# Redesigning an antibody Fv against ZapA, one step at a time

The target is the cell division protein ZapA from Paraprevotella, with this sequence: MEVSEDFTITLRLGQQPLSITIRREDEEAYRAAEKLINQRYNSYAAQYPDQGNEIYLCMAALSIALSLKKNEFRNDTQPFVDSMKRMLDTLDETLGTKAQ

The binder is an antibody Fv, with H: marking its heavy chain, L: its light chain, and residues numbered straight along each chain; it began as: VH: EVQLQESGPSLVKPSQTLSLTCSVTGDSITKSPWSWIRKFPGNKLEYMGYINYNGNTVYHPSLKSRISITRDTSKNQYYLQLNSVTTEDTATYYCASNDNDVWGAGTTVTVSS VL: DIVLTQSPATLSVTPGDSVSLSCRASQSIDDFLHWYQQKSHESPRLLIKYANELESGIPSRFSGSGSGTDFTLSINSVETEDFGMYFCQQVYNFPFTFGGGTKLEIK

Co-folded model of the target and the binder:
Amino acid sequence: MEVSEDFTITLRLGQQPLSITIRREDEEAYRAAEKLINQRYNSYAAQYPDQGNEIYLCMAALSIALSLKKNEFRNDTQPFVDSMKRMLDTLDETLGTKAQ
Amino acid sequence: EVQLQESGPSLVKPSQTLSLTCSVTGDSITKSPWSWIRKFPGNKLEYMGYINYNGNTVYHPSLKSRISITRDTSKNQYYLQLNSVTTEDTATYYCASNDNDVWGAGTTVTVSS
Amino acid sequence: DIVLTQSPATLSVTPGDSVSLSCRASQSIDDFLHWYQQKSHESPRLLIKYANELESGIPSRFSGSGSGTDFTLSINSVETEDFGMYFCQQVYNFPFTFGGGTKLEIK
Repeated sequence: MEVSEDFTITLRLGQQPLSITIRREDEEAYRAAEKLINQRYNSYAAQYPDQGNEIYLCMAALSIALSLKKNEFRNDTQPFVDSMKRMLDTLDETLGTKAQ
Repeated sequence: EVQLQESGPSLVKPSQTLSLTCSVTGDSITKSPWSWIRKFPGNKLEYMGYINYNGNTVYHPSLKSRISITRDTSKNQYYLQLNSVTTEDTATYYCASNDNDVWGAGTTVTVSS
Repeated sequence: DIVLTQSPATLSVTPGDSVSLSCRASQSIDDFLHWYQQKSHESPRLLIKYANELESGIPSRFSGSGSGTDFTLSINSVETEDFGMYFCQQVYNFPFTFGGGTKLEIK
């Protein structure tokens, strides 16, 4: 008889399924992370409905990473906000123009 | 048009190794996971395990000591080995794509002396 | 392992009837449930993924509902090609277990 704390779960990040092996004790954290990613993904998909799934995942990843960096540099958050606004405008121009 | 086709013996003796091949056409096997699923007499389905895009494998706990899933990317094939078979391993064996939207035709394997 | 219980085991209907098939999970699996059809001498065919997402190429008379532990596959106005076995599968935690199936047969 073998006892293992590791097990495999499925996450769905946007429309992309991802099966990963984790410690059972970490499952709640992984499910919470999935929810956060999908909340950001769905928000971008609603705002920019003509983009692709890959782009929405990129936007979600950048948004989450920016929030993390803001927490590390609390006294310098405005440059990150301004950079996010510029990046979103650039992605719309690049992908919208090329898709047409 | 992803297509999968199982091949291998239809009869295997107890205690021997069952070896099956899944030939994949229409997509590269390195782009997604690929699975083996079997259906026992009586309509019971069992997800046996899969091989991931990077070659890592995940196996059903009850089979872990005797199952091996491998691949040959140059032939675009992946394989099932099941060691030490018994009559309880008699089943129809399917290969299937990542999200189980494409299945092979299935191959029936009987384990008998 | 997560156990899926399908009911009824057999459902006899006349073409044109509307039917519902049940799948119950032994624990919450959110919406991580797939439905399959398998006709005699054929491979399983994915109908519904993630509880309610109709797979491309599947007729709109098929639909899925449910979340958590209780799931339903509905067929509006059964057609003669719909007779066969129906299986649910959870993809929440490995091993990705299947239900025991419901046989849909002509009355």

Both the structures and the verdicts on binding described here were computed, not measured in a laboratory.

Step 1. The binder bearing H:Y53→F was predicted to stick to the target about as well as the current lead, which here was the starting design, so the lead stayed. Y53 sits in CDR-H2, the heavy chain's second binding loop. The tyrosine had no steady contact with the target, and neither did the phenylalanine. Removing a hydroxyl that touched nothing probably had little to disturb.

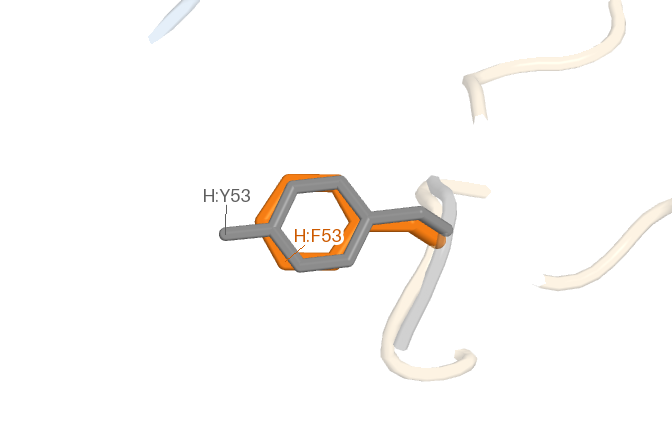
Close-up of H:Y53→F, with the old side chain gray and the new one orange; target residues would be blue, but none lies close enough to be drawn. Each close-up shows one of several predicted models, with close polar atoms joined by dashes; the discussion ignores those that don't recur across predictions.

Step 2. Now, when it comes to L:F96→L, predicted binding to the target got far worse, and the substitution was dropped. F96 belongs to CDR-L3, the light chain's third loop, where it made only slight contact with the target's T10 and S19. The model gave no reliable placement for the leucine variant, so its contacts cannot be compared. Leucine is greasy like phenylalanine but has no aromatic ring, and that loss may be what mattered.

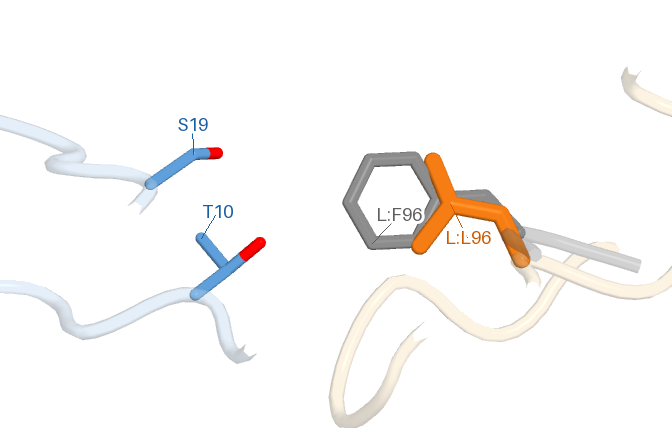
Close-up of L:F96→L near the target's T10 and S19.

Step 3. H:N98→D + L:F32→L in the binder: likely a far poorer binder than the current lead, by the prediction, so neither was kept. N98, in CDR-H3, had no steady target contact. F32, in CDR-L1, lay against the target's T10, L11 and R12. No trustworthy pose came back for the pair. Leucine offers those residues a smaller, non-aromatic surface, which may have hurt, but the new negative charge at H:98 arrived with it and the two effects cannot be separated.

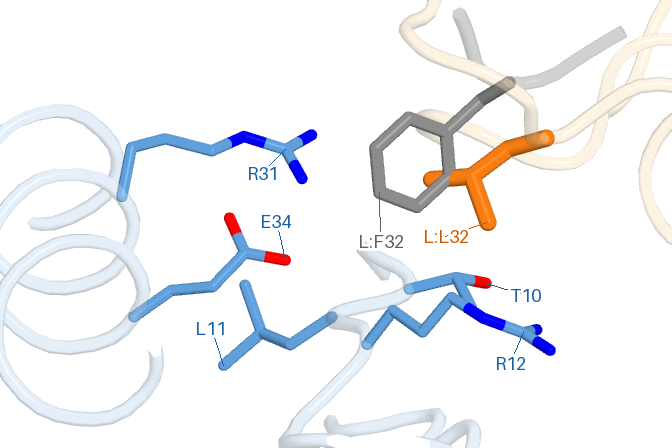
Close-up of L:F32→L, with the target's T10, L11, R12, R31 and E34.

Step 4. Predicted binding of the target by this binder after H:Y50→A + L:F94→L deteriorated badly, and the lead stood. Y50, in CDR-H2, brushed the target's T8 and S19. F94, in CDR-L3, packed against T8 and also paired with it backbone to backbone. The variant's pose was too uncertain to read. Both substitutions trade an aromatic side chain for a smaller aliphatic one, so lost contact surface is a reasonable guess, though not one that can be pinned on either position.

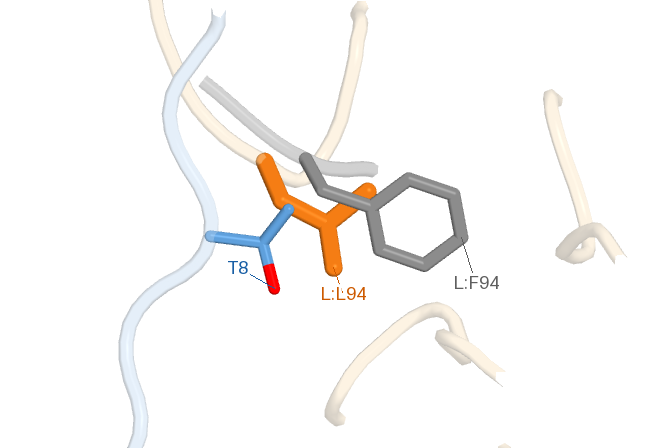
Close-up of L:F94→L beside the target's T8.

Step 5. So, the L:F94→W variant versus the current lead: the variant was predicted to bind more weakly, a plain loss, and it was set aside. This was the same CDR-L3 position, tested alone. The phenylalanine's packing and backbone hydrogen bond with the target's T8 could not be traced in the variant, whose pose was unreliable. Tryptophan keeps the aromatic character but is considerably larger, so the space beside T8 may not suit the extra bulk.

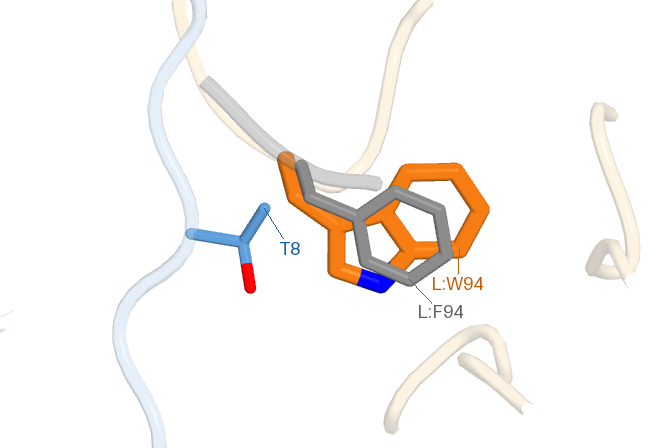
Close-up of L:F94→W beside the target's T8.

Step 6. Carrying L:F96→I, the binder was, in relation to the current lead, severely impaired in predicted binding, and the phenylalanine stayed. The position had only light contact with the target's T10 and S19, and the model could not place the isoleucine variant with confidence. Isoleucine, like the leucine of step 2, is hydrophobic without being aromatic. Two such results suggest that this site needs a ring, even though the few contacts it made do not explain so large a drop.

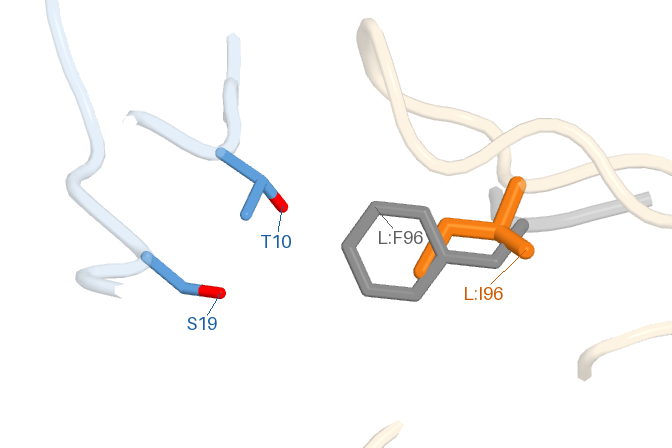
Close-up of L:F96→I near the target's T10 and S19.

Step 7. The binder bearing L:Y50→V was predicted to stick to the target far worse than the current lead, so it went no further. Y50, in CDR-L2, rested against the target's R12. With valine the model no longer settled on a dependable pose. Valine is much smaller and has no ring, so it probably offers the long arginine side chain too little surface.

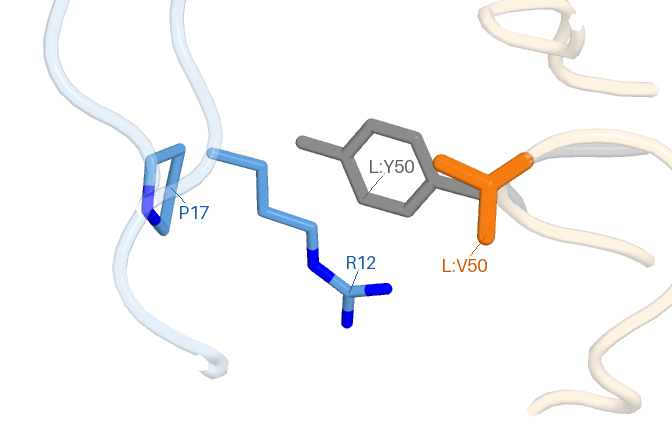
Close-up of L:Y50→V, laid onto the earlier pose, with the target's R12 and P17.

Step 8. Now, when it comes to L:E53→K + L:N93→D, predicted binding to the target got far worse, and both were rejected. E53, in CDR-L2, formed a salt bridge with the target's R12. N93, in CDR-L3, packed on F7 and hydrogen-bonded to R31. No firm pose emerged for the variant. Lysine would put a positive charge where a negative one had met R12, a likely source of trouble. An acid near R31 looks less harmful on charge alone, but the pair leaves its effect unknown.

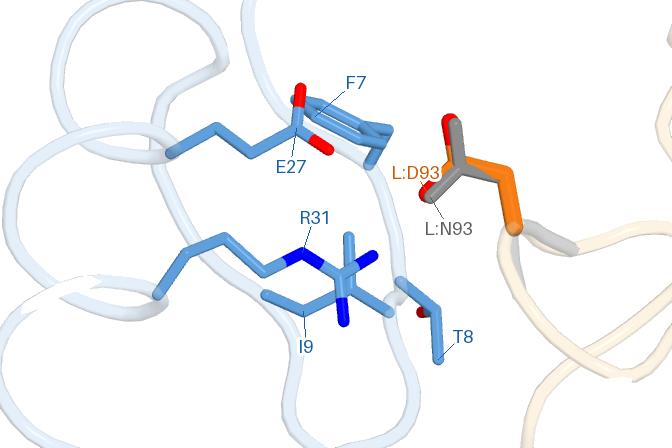
Close-up of L:N93→D, laid onto the earlier pose, with the target's F7, T8, I9, E27 and R31.

Step 9. L:Y50→R in the binder: likely a far poorer binder than the current lead, according to the model, so tyrosine remained. The ring that had lain against the target's R12 was replaced by a flexible, positively charged side chain, and the predicted pose lost its reliability. Two arginines facing each other would be expected to repel, and the aromatic surface was gone as well.

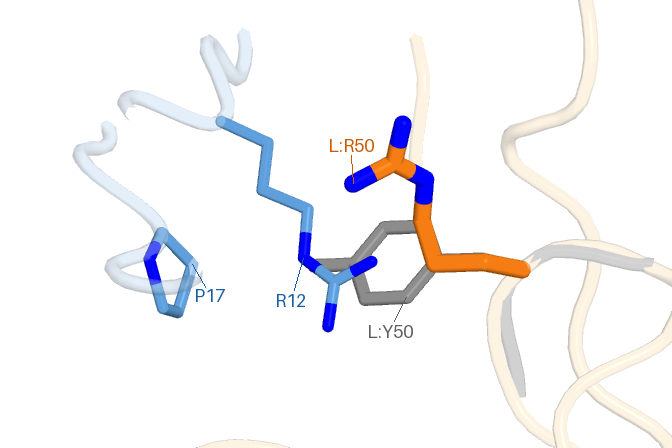
Close-up of L:Y50→R, laid onto the earlier pose, with the target's R12 and P17.

Step 10. Predicted binding of the target by this binder after L:Y50→F remained comparable, so the lead did not change. Phenylalanine still packed on the target's R12 and reached P17 too. It differs from tyrosine only in lacking the hydroxyl, which therefore seems dispensable here. Set beside the valine and arginine variants, this points to the aromatic ring as the feature that counts.

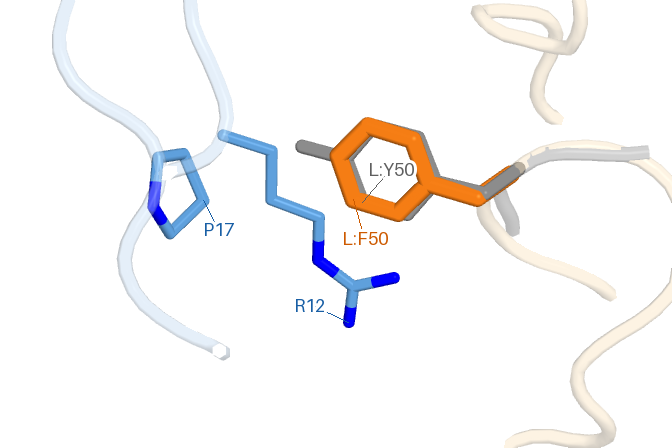
Close-up of L:Y50→F, with the target's R12 and P17.

Step 11. So, the H:N52→D + L:F94→H variant versus the current lead: the variant was predicted to bind tighter, and it became the new lead. N52, in CDR-H2, had grazed the target's S19; the aspartate made no steady contact. In CDR-L3, H94 kept the phenylalanine's packing and backbone pairing with T8 and added a hydrogen bond to S19. Histidine is a polar aromatic, so that added bond is the likelier source of the gain, though the two substitutions were not tested apart.

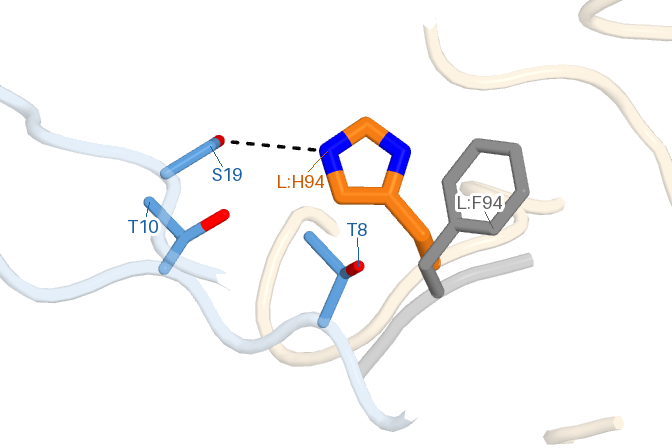
Close-up of L:F94→H, with the target's T8, T10 and S19.

Step 12. Carrying L:F32→I + L:Y50→W, the binder was, in relation to the current lead, severely impaired in predicted binding, and both were discarded. F32 had packed on the target's T10, L11 and R12, and Y50 on R12. Neither new side chain could be placed with confidence. Isoleucine gives up the ring at position 32, while tryptophan enlarges the one at position 50. Either change might be to blame.

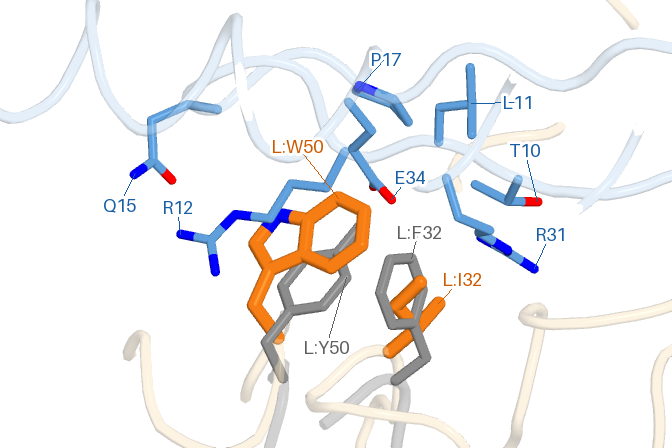
Close-up of L:F32→I + L:Y50→W, with the target's T10, L11, R12, Q15, P17, R31 and E34.

Step 13. The binder bearing H:Y53→R was predicted to stick to the target about as well as the current lead, which was therefore retained. This CDR-H2 position had no steady target contact with tyrosine, and gained none with arginine. Even a new positive charge made little difference, which fits a residue at the margin of the interface.

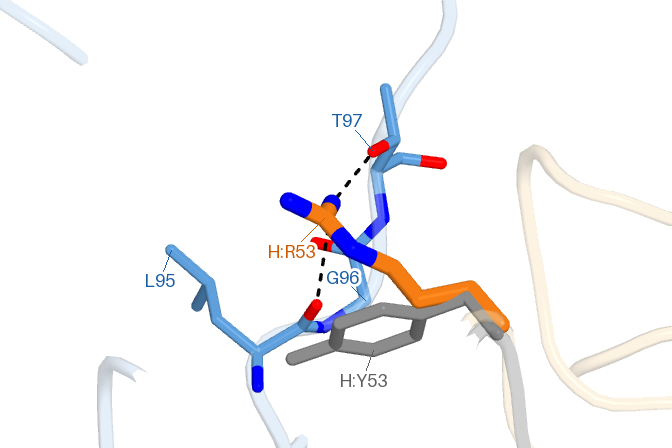
Close-up of H:Y53→R, with the old binder laid onto the new pose and the target's L95, G96 and T97 drawn.

Step 14. Now, when it comes to H:N98→S, predicted binding to the target stayed about where it was, and the lead was kept. In the current lead N98, in CDR-H3, lightly touched the target's P17; the smaller serine had no steady contact. A salt bridge elsewhere, between H:K64 and the target's D6, also disappeared from the model. Neither loss shifted the verdict, so both contacts were probably marginal.

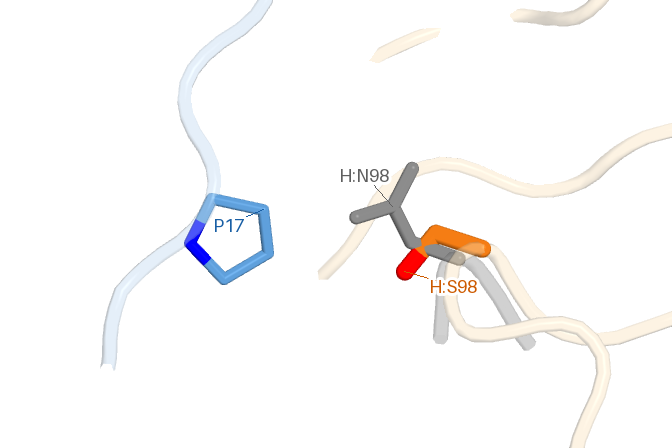
Close-up of H:N98→S, with the target's P17.

Step 15. L:F96→Y in the binder: likely a better binder than the current lead, by the prediction, and so it took over as lead. In place of phenylalanine's slight contact with the target's T10 and S19, tyrosine formed a hydrogen bond to T10. It did so while the H:K64 salt bridge with D6 and L:F32's packing on T10 both dropped out. Tyrosine keeps the ring that leucine and isoleucine lacked and adds a polar hydroxyl, which probably accounts for the gain.

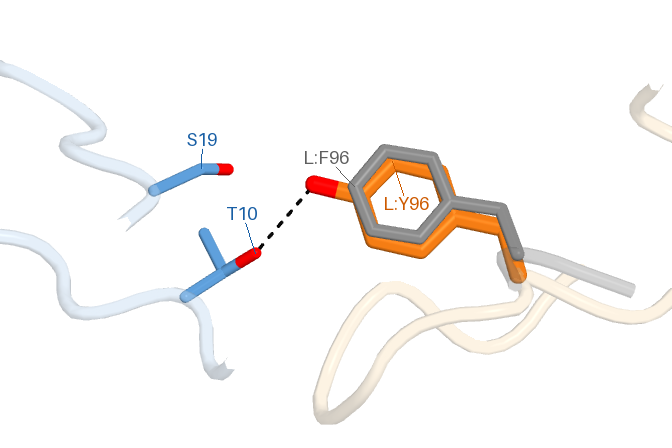
Close-up of L:F96→Y, with the target's T10 and S19.

Step 16. Predicted binding of the target by this binder after L:Y50→S + L:N93→T deteriorated sharply, and the lead held. Y50 had packed on the target's R12; N93 had packed on F7 and hydrogen-bonded to R31. The variant's pose was too doubtful to show what replaced them. Serine is small and has no ring, a probable weakness beside R12. Threonine's share of the damage, if any, stays hidden.

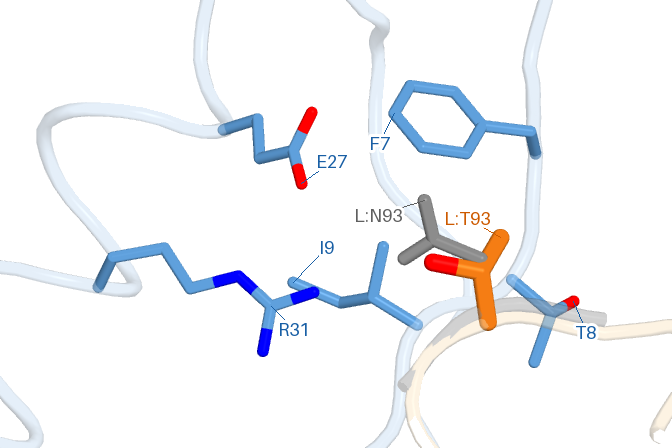
Close-up of L:N93→T, with the target's F7, T8, I9, E27 and R31.

Step 17. So, the H:D101→G + L:F32→H variant versus the current lead: the variant was predicted to bind tighter, and it became the lead. D101, in CDR-H3, had no steady target contact, nor did the glycine. In CDR-L1, F32 had packed on L11 and R12; the histidine's side chain instead hydrogen-bonded to the backbone of T10. L:D30 also came near E34, a like charge. The new polar contact plausibly helped, but glycine's part was not isolated.

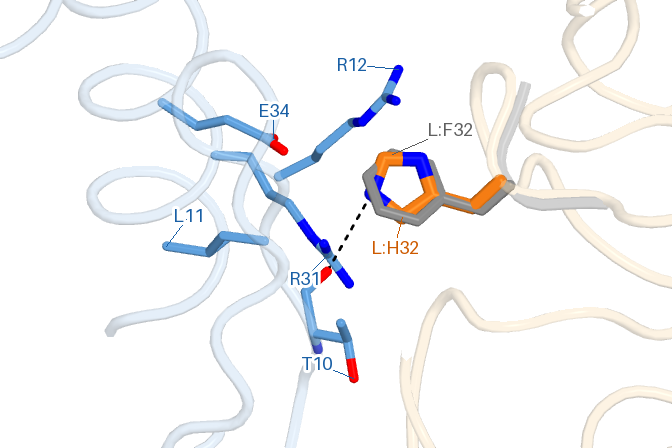
Close-up of L:F32→H, with the target's T10, L11, R12, R31 and E34.

Step 18. Carrying L:D30→S + L:H94→D, the binder was, in relation to the current lead, severely impaired in predicted binding, and neither was adopted. D30, in CDR-L1, had formed a salt bridge with the target's K35 despite sitting near E34; serine made no steady contact. D94 kept the packing and backbone pairing with T8 but lost the hydrogen bond to S19. Losing both polar links may explain the drop, in shares that cannot be told apart.

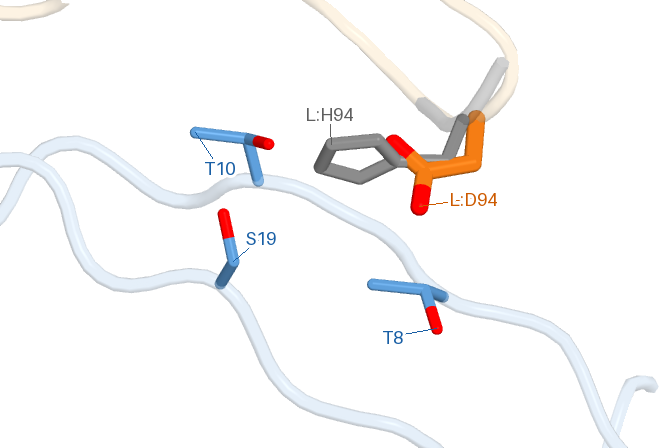
Close-up of L:H94→D, with the target's T8, T10 and S19.

The best design overall was the lead from step 17, which carries H:N52→D, H:D101→G, L:F32→H, L:F94→H and L:F96→Y. It was predicted to bind far better than the starting design, with moderate confidence in its modelled interface. Its sequence is: VH: EVQLQESGPSLVKPSQTLSLTCSVTGDSITKSPWSWIRKFPGNKLEYMGYIDYNGNTVYHPSLKSRISITRDTSKNQYYLQLNSVTTEDTATYYCASNDNGVWGAGTTVTVSS VL: DIVLTQSPATLSVTPGDSVSLSCRASQSIDDHLHWYQQKSHESPRLLIKYANELESGIPSRFSGSGSGTDFTLSINSVETEDFGMYFCQQVYNHPYTFGGGTKLEIK

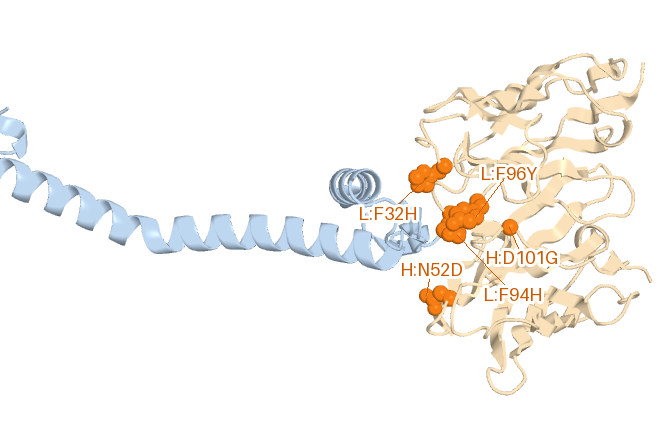
The whole final complex, with the target pale blue, the binder pale orange and the side chains that differ from the start shown as orange spheres.

What does this target want from a binder? The predictions favor a light chain that does most of the work, laid along the target's strand residues F7 to R12 and S19, and reaching the helix residues R31 and K35. At L:96 they favor an aromatic side chain, best of all tyrosine, which can also hydrogen-bond to T10; leucine and isoleucine should be avoided. At L:50 they favor tyrosine or phenylalanine against R12, and count against valine and arginine. Serine and tryptophan there failed only in company, so they remain doubtful.

At L:94, histidine looks best, joining contact with T8 to a hydrogen bond with S19, while tryptophan looks too large. Leucine and aspartate fared badly there, but only in pairs. At L:32, histidine came with a gain and phenylalanine served well; leucine and isoleucine appeared only in losing pairs. Keeping asparagine at L:93, and acids at L:53 and L:30 to face R12 and K35, is the cautious choice, since each replacement was tried only alongside another.

The heavy chain seems more forgiving at H:53 and H:98, where single substitutions changed little. H:V58, against T8, and H:D99, against P17, were never varied, so their importance is open.